Minibinder design against a Photobacterium site-specific integrase

The site on this Photobacterium site-specific integrase posed a mixed chemical problem: a largely helical surface crowded with lysines and arginines, with a methionine and a tyrosine exposed among them. A binder had to accommodate flexible positive charges and nonpolar side chains in the same small area. All structures and binding effects described here were inferred by computation, not observed in experiments.

Target sequence: MKSLTEKQIKTLMHSYTAKGGSQHRKKRYQGLLNMINEIFNEEKISDLDKIGKNQIIGYWRRHRAESEKTLNEKWSVLNVLFAKLNKPEPPRPNYRMTKYLVRKEKKRVAKQLK

Starting binder sequence: SLQARIENAMDDEFNQILRALEEVEDEVSKEELNRLLHRFADEGLERVVAKLGLTEDDIERHRDFIIEERRDFIEFAREEFGIPPQ

Predicted complex (target, then binder):
């Protein structure tokens, strides 16, 4: 992640990290940075405005093994960032739909190998 | 391709079905959940036909694909929500 983009996120999220429960919020903030960095790497983008619905759904799919509680916590922090960016609310993690899509793709691949 | 458009539209409907079932899964019996699943799947397919403007010829040409996708989704949903086989 470019240092300028990380500074942008830090500025936008300042009020989030300043509230009570500072260790808890700092951990969630670090998780947000890790999420954005992964999305940039996987989707080959470098601009926060390029993170759309498909990029977020792709992230939920790659992290399907994480608990529902963890995914919902990640979504909550991401939603704070999107609000600060004046972007629409990000798609929520739908772990069952992701699981269905993975199962469908595995079935399609199995048919191709026969 | 038209089949890809049908698949994408069906997946959008299936996602909405899963969300609807999740909202009520702790409030209704497994029997009622199964009835909702089948009703929502049929209603969803009607919406796919309308949204894409599928003709009768389009539906017949893609019939096996649509039937298989519906069957696979229903099987998956039954497993996820603990609905026993009939």
């Amino acid at each position: 992640m470019k240092s300028l983009t990380e500074k942008q996120i830090k500025t936008l999220m300042h009020s989030y990290t300043a509230k009570g429960g500072s260790q808890h919020r700092k951990k969630r903030y670090q998780g947000l940075l890790n999420m954005i960095n992964e999305i940039f790497n996987e989707e080959k983008i470098s601009d926060l405005d390029k993170i759309g619905k498909n990029q977020i759904i792709g992230y939920w799919r790659r992290h399907r093994a994480e608990s529902e509680k963890t995914l919902n916590e990640k979504w909550s922090v991401l939603n704070v960032l999107f609000a600060k960016l004046n972007k629409p609310e990000p798609p929520r993690p739908n772990y069952r739909m992701t699981k269905y899509l993975v199962r469908k793709e595995k079935k399609r691949v199995a048919k191709q190998l026969k | 391709s038209l089949q890809a458009r049908i698949e994408n539209a069906m997946d959008d409907e299936f996602n909405q079905i899963l969300r609807a079932l999740e909202e009520v899964e702790d409030e209704v019996s497994k029997e009622e959940l199964n009835r909702l699943l089948h009703r929502f799947a049929d209603e969803g397919l009607e919406r796919v036909v309308a949204k894409l403007g599928l003709t009768e010829d389009d539906i017949e040409r893609h019939r096996d694909f649509i039937i298989e996708e519906r069957r696979d989704f229903i099987e998956f949903a039954r497993e996820e929500f603990g609905i026993p086989p009939q």

The 86-residue minibinder faced the target with helices 1 and 3. Each variant was made from, and compared with, the parent sequence, meaning the best design up to that point. Substitutions were carried forward only when a variant became the new parent.

The first variant combined E22W in helix 1 with F73W in helix 3. Glu22 had lain against target Arg96 and formed a salt bridge with it, while Phe73 had rested on target Tyr100. Computed binding stayed about the same. Trp22 reached target Trp60, Arg61 and Arg64, with a backbone hydrogen bond to Arg64, and Trp73 remained on Tyr100. The new packing may have offset the lost salt bridge.

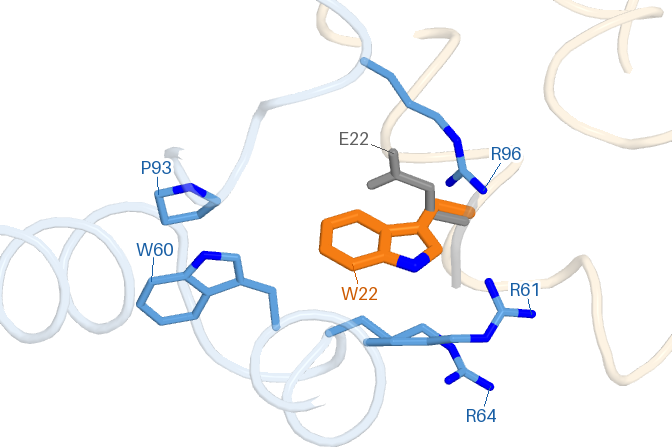
E22W near target Trp60, Arg61, Arg64 and Arg96, with the old binder laid onto the new pose, the old side chain gray, the new one orange and target residues blue. Only one of the repeated predictions is pictured each time, with dashes for its possible hydrogen bonds; a bond that most other predictions lack is treated as absent in the text.

E22Y, D72Q and F73I changed the same two positions along with Asp72, a helix 3 residue paired with target Lys107. This variant was predicted to bind worse, and it could not be placed reliably on the target. Losing two acids and the aromatic ring beside target Tyr100 was a plausible cause, though the effects could not be separated.

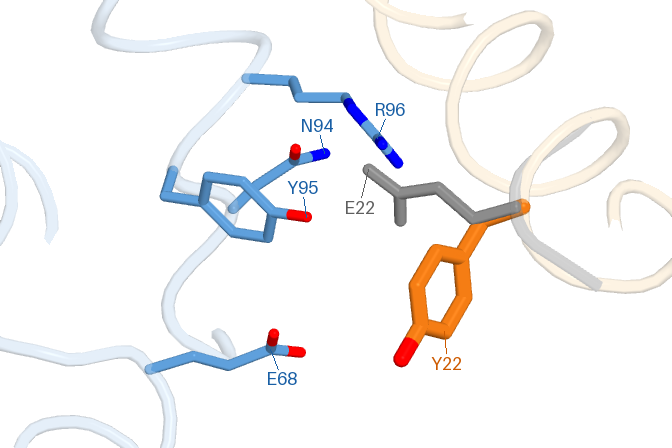
E22Y near target Asn94, Tyr95 and Arg96, with the variant laid onto the earlier pose.

Three phenylalanines were replaced in F14Y, F73Y and F76K. All had touched target Tyr100, Phe14 from helix 1 and the others from helix 3, and Phe76 had also contacted target Arg96, Lys99 and Arg103. Computed binding went down sharply, leaving no dependable model of the complex. Lys76 was the natural suspect, since it put a positive charge among basic side chains whose hydrocarbon stems had offered the ring a surface to rest on.

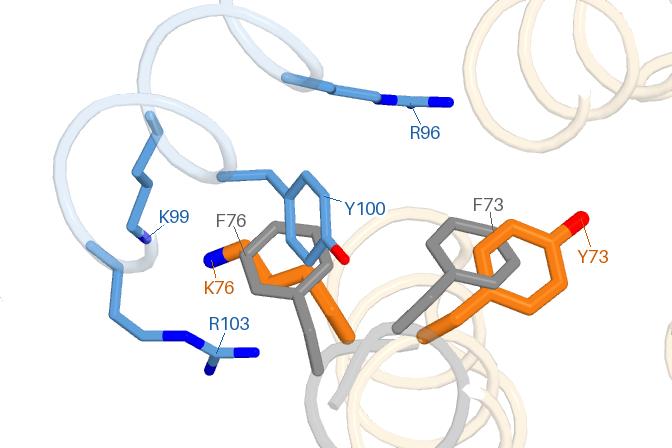
F76K and F73Y with target Arg96, Lys99, Tyr100 and Arg103.

N15Y, L18W and E69Y introduced three large rings. In helix 1, Asn15 had hydrogen bonded to target Asn94 and touched Met97, and Leu18 had sat against target Arg96 and Met97. Glu69 in helix 3 had paired with target Lys104. The calculation strongly disfavored the set and gave no clear binding arrangement. Crowding near Met97, the missing acid, or both could have been responsible.

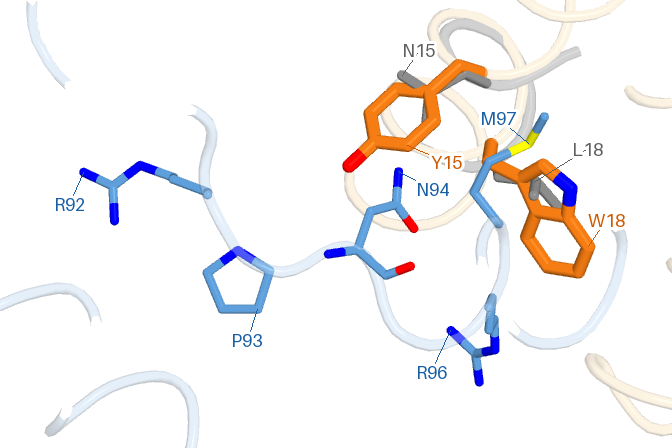
N15Y and L18W near target Asn94, Arg96 and Met97, with the variant laid onto the earlier pose.

F14I and E79D altered a ring that had touched target Tyr100 and a helix 3 acid paired with target Arg103. The pair was predicted to be tolerated, with no real gain. Ile14 contacted both Met97 and Tyr100 of the target, and the shorter Asp79 kept the salt bridge. Nonpolar bulk therefore seemed sufficient at position 14, even without a ring.

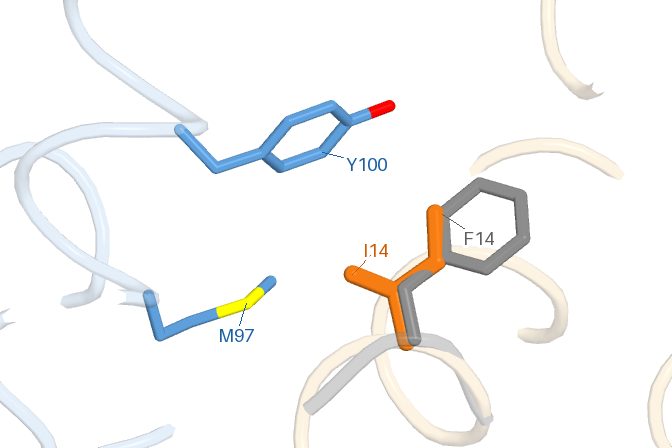
F14I with target Met97 and Tyr100, the old binder laid onto the new pose.

In E25L and F73L, leucine replaced both the loop residue Glu25, a salt bridge partner of target Arg96, and the Phe73 ring on target Tyr100. Computed binding went down, and the binder's position became uncertain. Leucine could supply neither a charge nor an aromatic face, and either loss might have mattered.

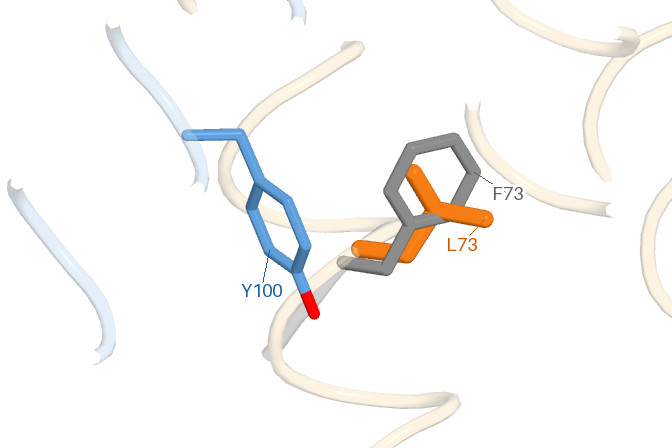
F73L beside target Tyr100, with the variant laid onto the earlier pose.

A4G in helix 1 and R39E in helix 2 changed residues that had made no consistent contact with the target. The calculation was essentially indifferent to them. Neither new residue engaged the target, which probably explained why even a charge reversal had so little effect.

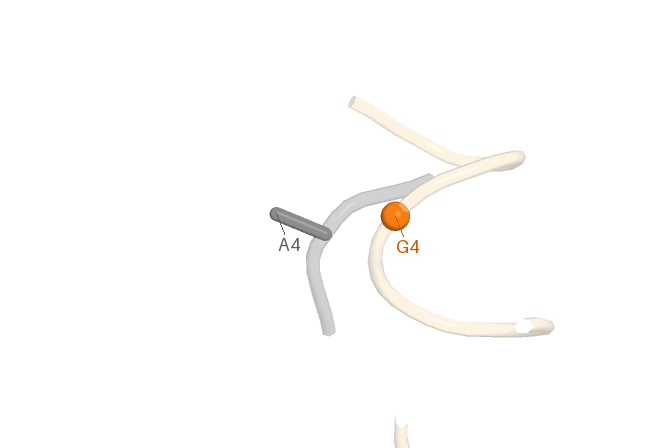
A4G, with no target residue close enough to be drawn.

D11P, L18F and E80T spanned both contact helices. Asp11 had touched target Met97 and paired with Lys104, Leu18 had lain on target Arg96 and Met97, and Glu80 had formed salt bridges with target Arg96 and Lys99. The combination was predicted to be severely damaging, and no trustworthy complex emerged. Proline lacks the backbone NH that a helix uses for hydrogen bonding, so Pro11 may have distorted helix 1, although it was not tested alone.

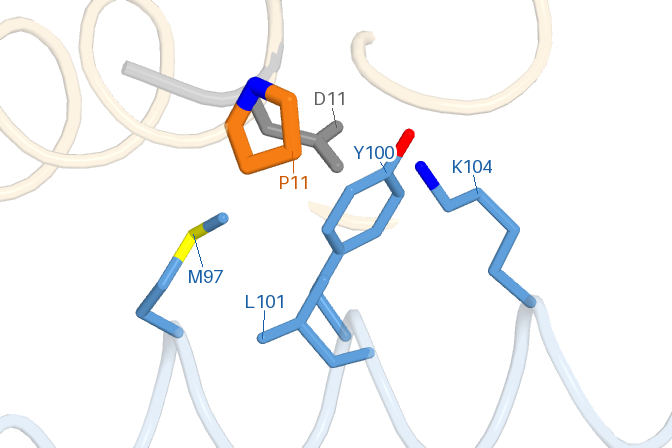
D11P near target Met97, Tyr100, Leu101 and Lys104, with the variant laid onto the earlier pose.

N15K, E25R and E68K added positive charge. Asn15 had contacted target Asn94 and Met97, while the binder's Glu25 and Glu68 had paired with target Arg96 and Lys111, respectively. Predicted binding hardly moved. Lys15 stayed on Met97 and formed a salt bridge with the target's own Glu68, Arg25 sat near the like charge of Arg96, and Lys68 made no lasting contact. The new pairing at position 15, with another between binder Glu23 and target Arg64, may have compensated for the losses.

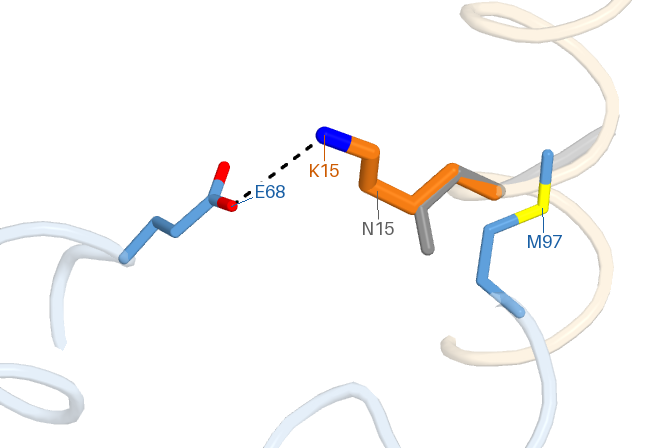
N15K with target Glu68 and Met97, the old binder laid onto the new pose.

E7Y and F81Q replaced a helix 1 acid that had bridged target Lys104 and Arg108 and a helix 3 ring that had leaned on target Arg96. The variant was predicted to bind far worse. Its placement was too uncertain to assign contacts, so the cost could have come from lost charge pairing, lost packing or both.

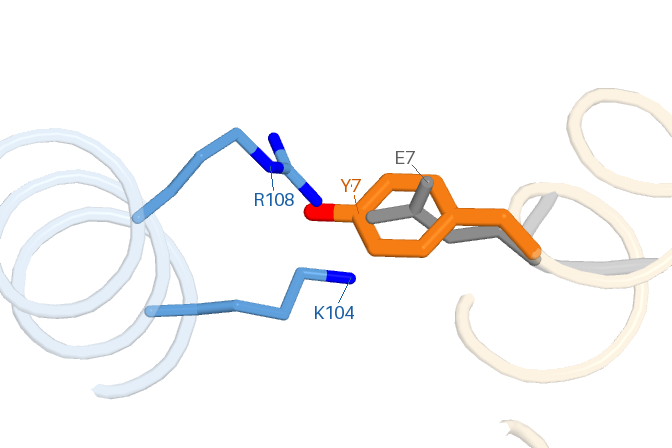
E7Y near target Lys104 and Arg108, with the variant laid onto the earlier pose.

E75K and E80Q changed two acids in helix 3. Glu75 had paired with target Arg103, and Glu80 with target Arg96 and Lys99. Computed binding went up, and this variant became the parent sequence. Lys75 had no regular partner, and Gln80 kept only packing against Arg96, so the local contacts did not explain the gain. It may have come from a shift at helix 1, where Asn8 gained a hydrogen bond and Asp12 a salt bridge to target Arg64, and Phe14 reached target Met97, although Asn15 lost a hydrogen bond to target Asn94.

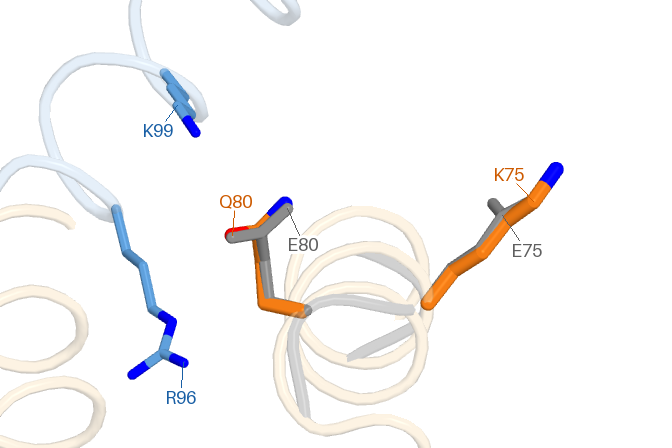
E80Q and E75K with target Arg96 and Lys99, the old binder laid onto the new pose.

D11L, D72N and Q80E were made on this new parent. Asp11 had touched target Met97 and paired with Lys104, Asp72 had paired with target Lys107, and Gln80 had rested on target Arg96. The variant was disfavored by the calculation. Leu11 nestled among target Met97, Tyr100, Leu101 and Lys104, and Glu80 recovered its salt bridges, but Asn72 held Lys107 by only a hydrogen bond. The links from binder Asn8 and Asp12 to target Arg64 also disappeared, and these losses may have outweighed the added packing.

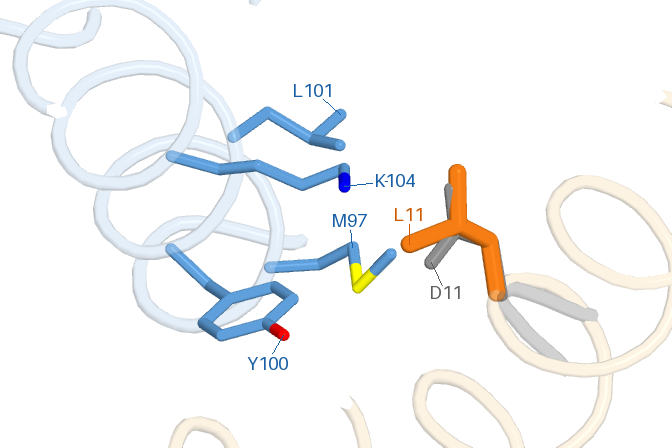
D11L with target Met97, Tyr100, Leu101 and Lys104, the old binder laid onto the new pose.

D11L was then combined with N15D and Q16M, all in helix 1. Asp11 had contacted target Met97 and Lys104, and Gln16 had lacked a steady partner. Asn15 had lain against target Arg61 and Met97, with a backbone hydrogen bond to Asn94. The set was predicted to be highly advantageous and was carried forward as the parent sequence. Leu11 again met target Met97, Tyr100, Leu101 and Lys104, Asp15 kept the asparagine's contacts and added a hydrogen bond to Asn94, and Met16 only grazed Arg61. The likely benefit lay in covering a nonpolar patch and improving the polar fit beside it while the links to target Arg64 and Lys107 survived, but no single substitution could be credited.

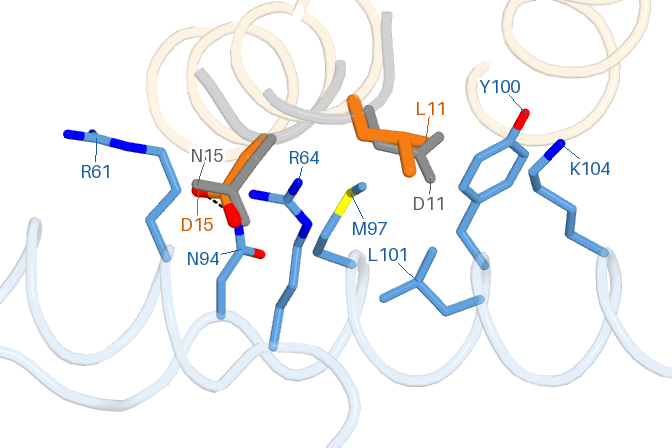
D11L and N15D with target Arg61, Asn94, Met97, Tyr100, Leu101 and Lys104.

H38F and Q80E changed a helix 2 histidine with no stable target contact and the glutamine resting on target Arg96. Computed binding was about level with the parent's. Phe38 stayed out of the interface, while Glu80 formed salt bridges with target Arg96 and Lys99. Exposed ion pairs often barely repay the cost of displacing water, which may be why these added nothing evident.

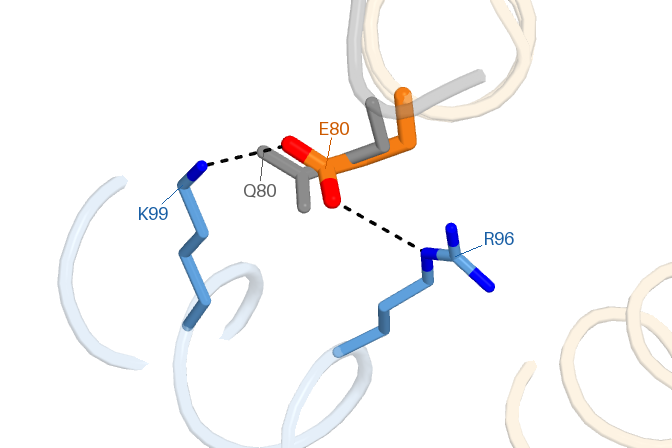
Q80E with target Arg96 and Lys99.

E7V, E68Q and E69K replaced three glutamates. Binder Glu7 and Glu69 had both paired with target Lys104, and binder Glu68 with target Lys107 and Lys111. Computed binding went down steeply. Val7 and Gln68 no longer held the target, Lys69 faced the like charge of Lys104, and binder Asp72 lost its salt bridge to Lys107. Binder Leu11 also slipped off Lys104. This cluster of target lysines appeared to need acidic partners.

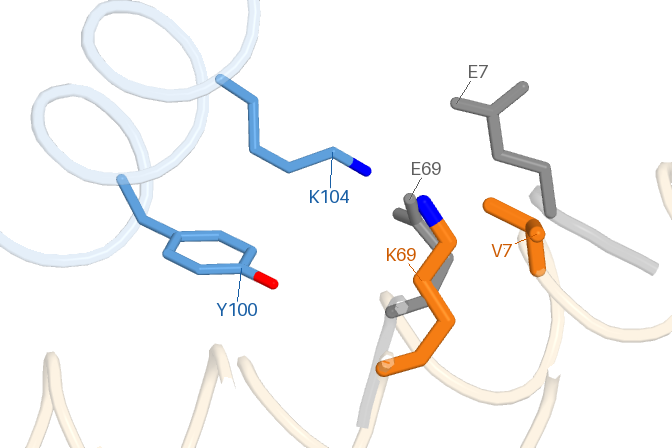
E69K and E7V with target Tyr100 and Lys104.

E79R and F81Q lay toward the end of helix 3, where Glu79 had paired with target Arg103 and Phe81 had leaned on target Arg96. They were predicted to be tolerated, leaving the parent in place. Arg79 sat close to the like charge of Arg103, and Gln81 merely brushed Arg96, so the contacts gave no clear reason for the lack of a penalty. This end of the helix probably contributed little. The result also cast suspicion on E7Y in the earlier pairing with F81Q, although the parent had since changed.

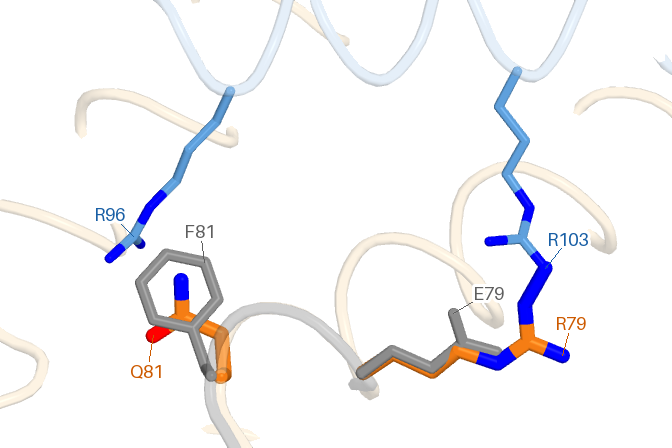
F81Q and E79R with target Arg96 and Arg103.

E25K and Q80E both involved target Arg96, which had formed a salt bridge with Glu25 and touched Gln80. The calculation neither favored nor disfavored the variant. Lys25 brought a like charge near Arg96, whereas Glu80 paired with target Arg96 and Lys99 and added a backbone hydrogen bond to Arg96. The two effects may have cancelled, or both may have been small.

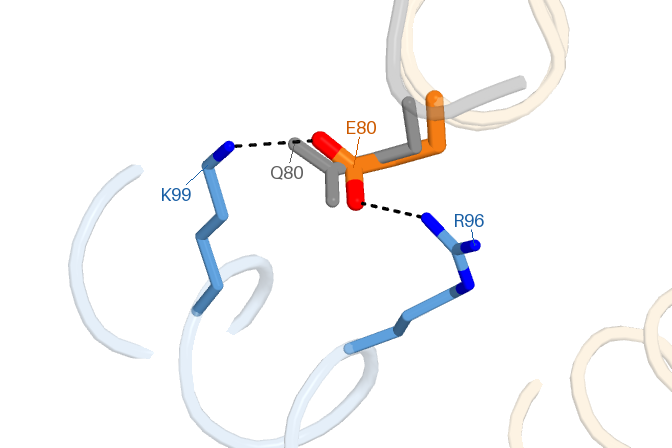
Q80E beside target Arg96 and Lys99.

R19K, F76K and F81Y came together. Arg19 in helix 1 had lain against target Ile57 and Asn94 and hydrogen bonded to the backbone of target Arg92. Phe76 had sat among target Arg96, Lys99, Tyr100 and Arg103, and Phe81 on Arg96. The variant was predicted to bind much worse, with no well-defined position on the target. Both variants containing F76K had now fared very poorly, suggesting a need for the ring, although neither isolated that substitution.

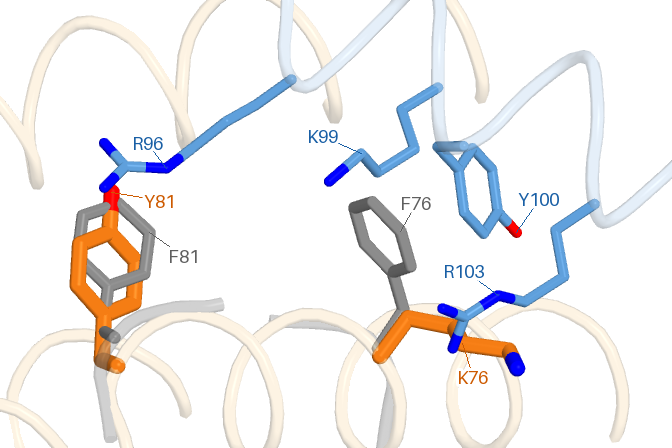
F76K and F81Y near target Arg96, Lys99, Tyr100 and Arg103, with the variant laid onto the earlier pose.

R19Y and Q80E replaced the arginine that had contacted target Ile57, Arg92 and Asn94 and the glutamine on target Arg96. Computed binding showed little change, and the parent was kept. Tyr19 preserved the packing and hydrogen bonded to the backbone of both Arg92 and Asn94, while Glu80 again paired with target Arg96 and Lys99. Position 19 seemed able to do without a charge when packing and hydrogen bonding were maintained.

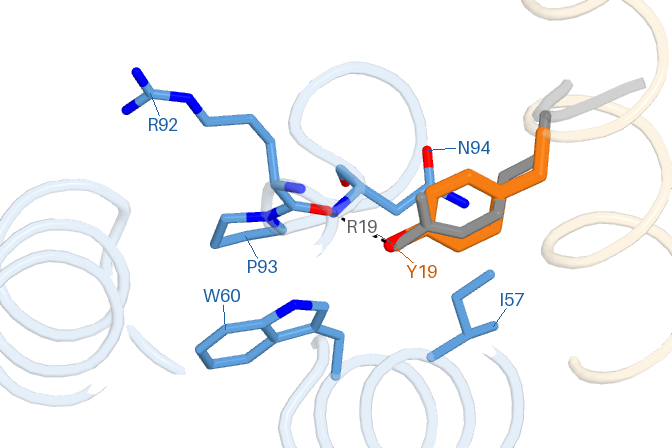
R19Y with target Ile57, Trp60, Arg92, Pro93 and Asn94.

The best design overall carried D11L, N15D, Q16M, E75K and E80Q. It was predicted to bind far better than the starting binder, and its interface was modelled with confidence.

Final binder sequence: SLQARIENAMLDEFDMILRALEEVEDEVSKEELNRLLHRFADEGLERVVAKLGLTEDDIERHRDFIIEERRDFIKFAREQFGIPPQ

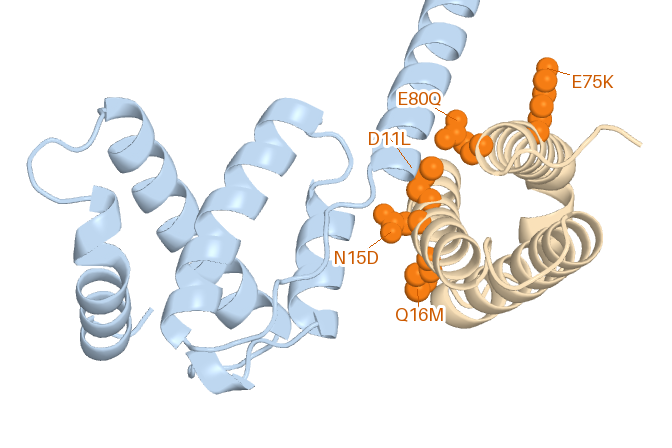
The whole final complex, with the target pale blue, the binder pale orange and the side chains that differ from the start shown as orange spheres.

Taken together, the predictions favored a nonpolar center over target Met97 and Tyr100, supplied by binder Leu11, Phe14, Leu18, Phe73 and Phe76. Isoleucine was tolerated at position 14 and tryptophan at 73, whereas variants with an aliphatic residue at 73 or an aromatic one at 18 were disfavored. Leu11 was favored alongside Asp15 and Met16, but not alongside Asn72 and Glu80. Since every variant held several substitutions, these preferences remained inferences from combinations.

Around that center, the predictions favored acids at binder positions 7, 69 and 72, facing target Lys104 and Lys107. They also favored polar partners for target Arg64 and Asn94, provided by binder Asn8, Asp12 and Asp15, with arginine or tyrosine at position 19. Charge mattered less at binder positions 25, 75, 79 and 80, so an additional salt bridge did not guarantee better computed binding. The changes to avoid, by these predictions, were lysine in place of Phe76, proline within helix 1, and removal or reversal of the acids around target Lys104.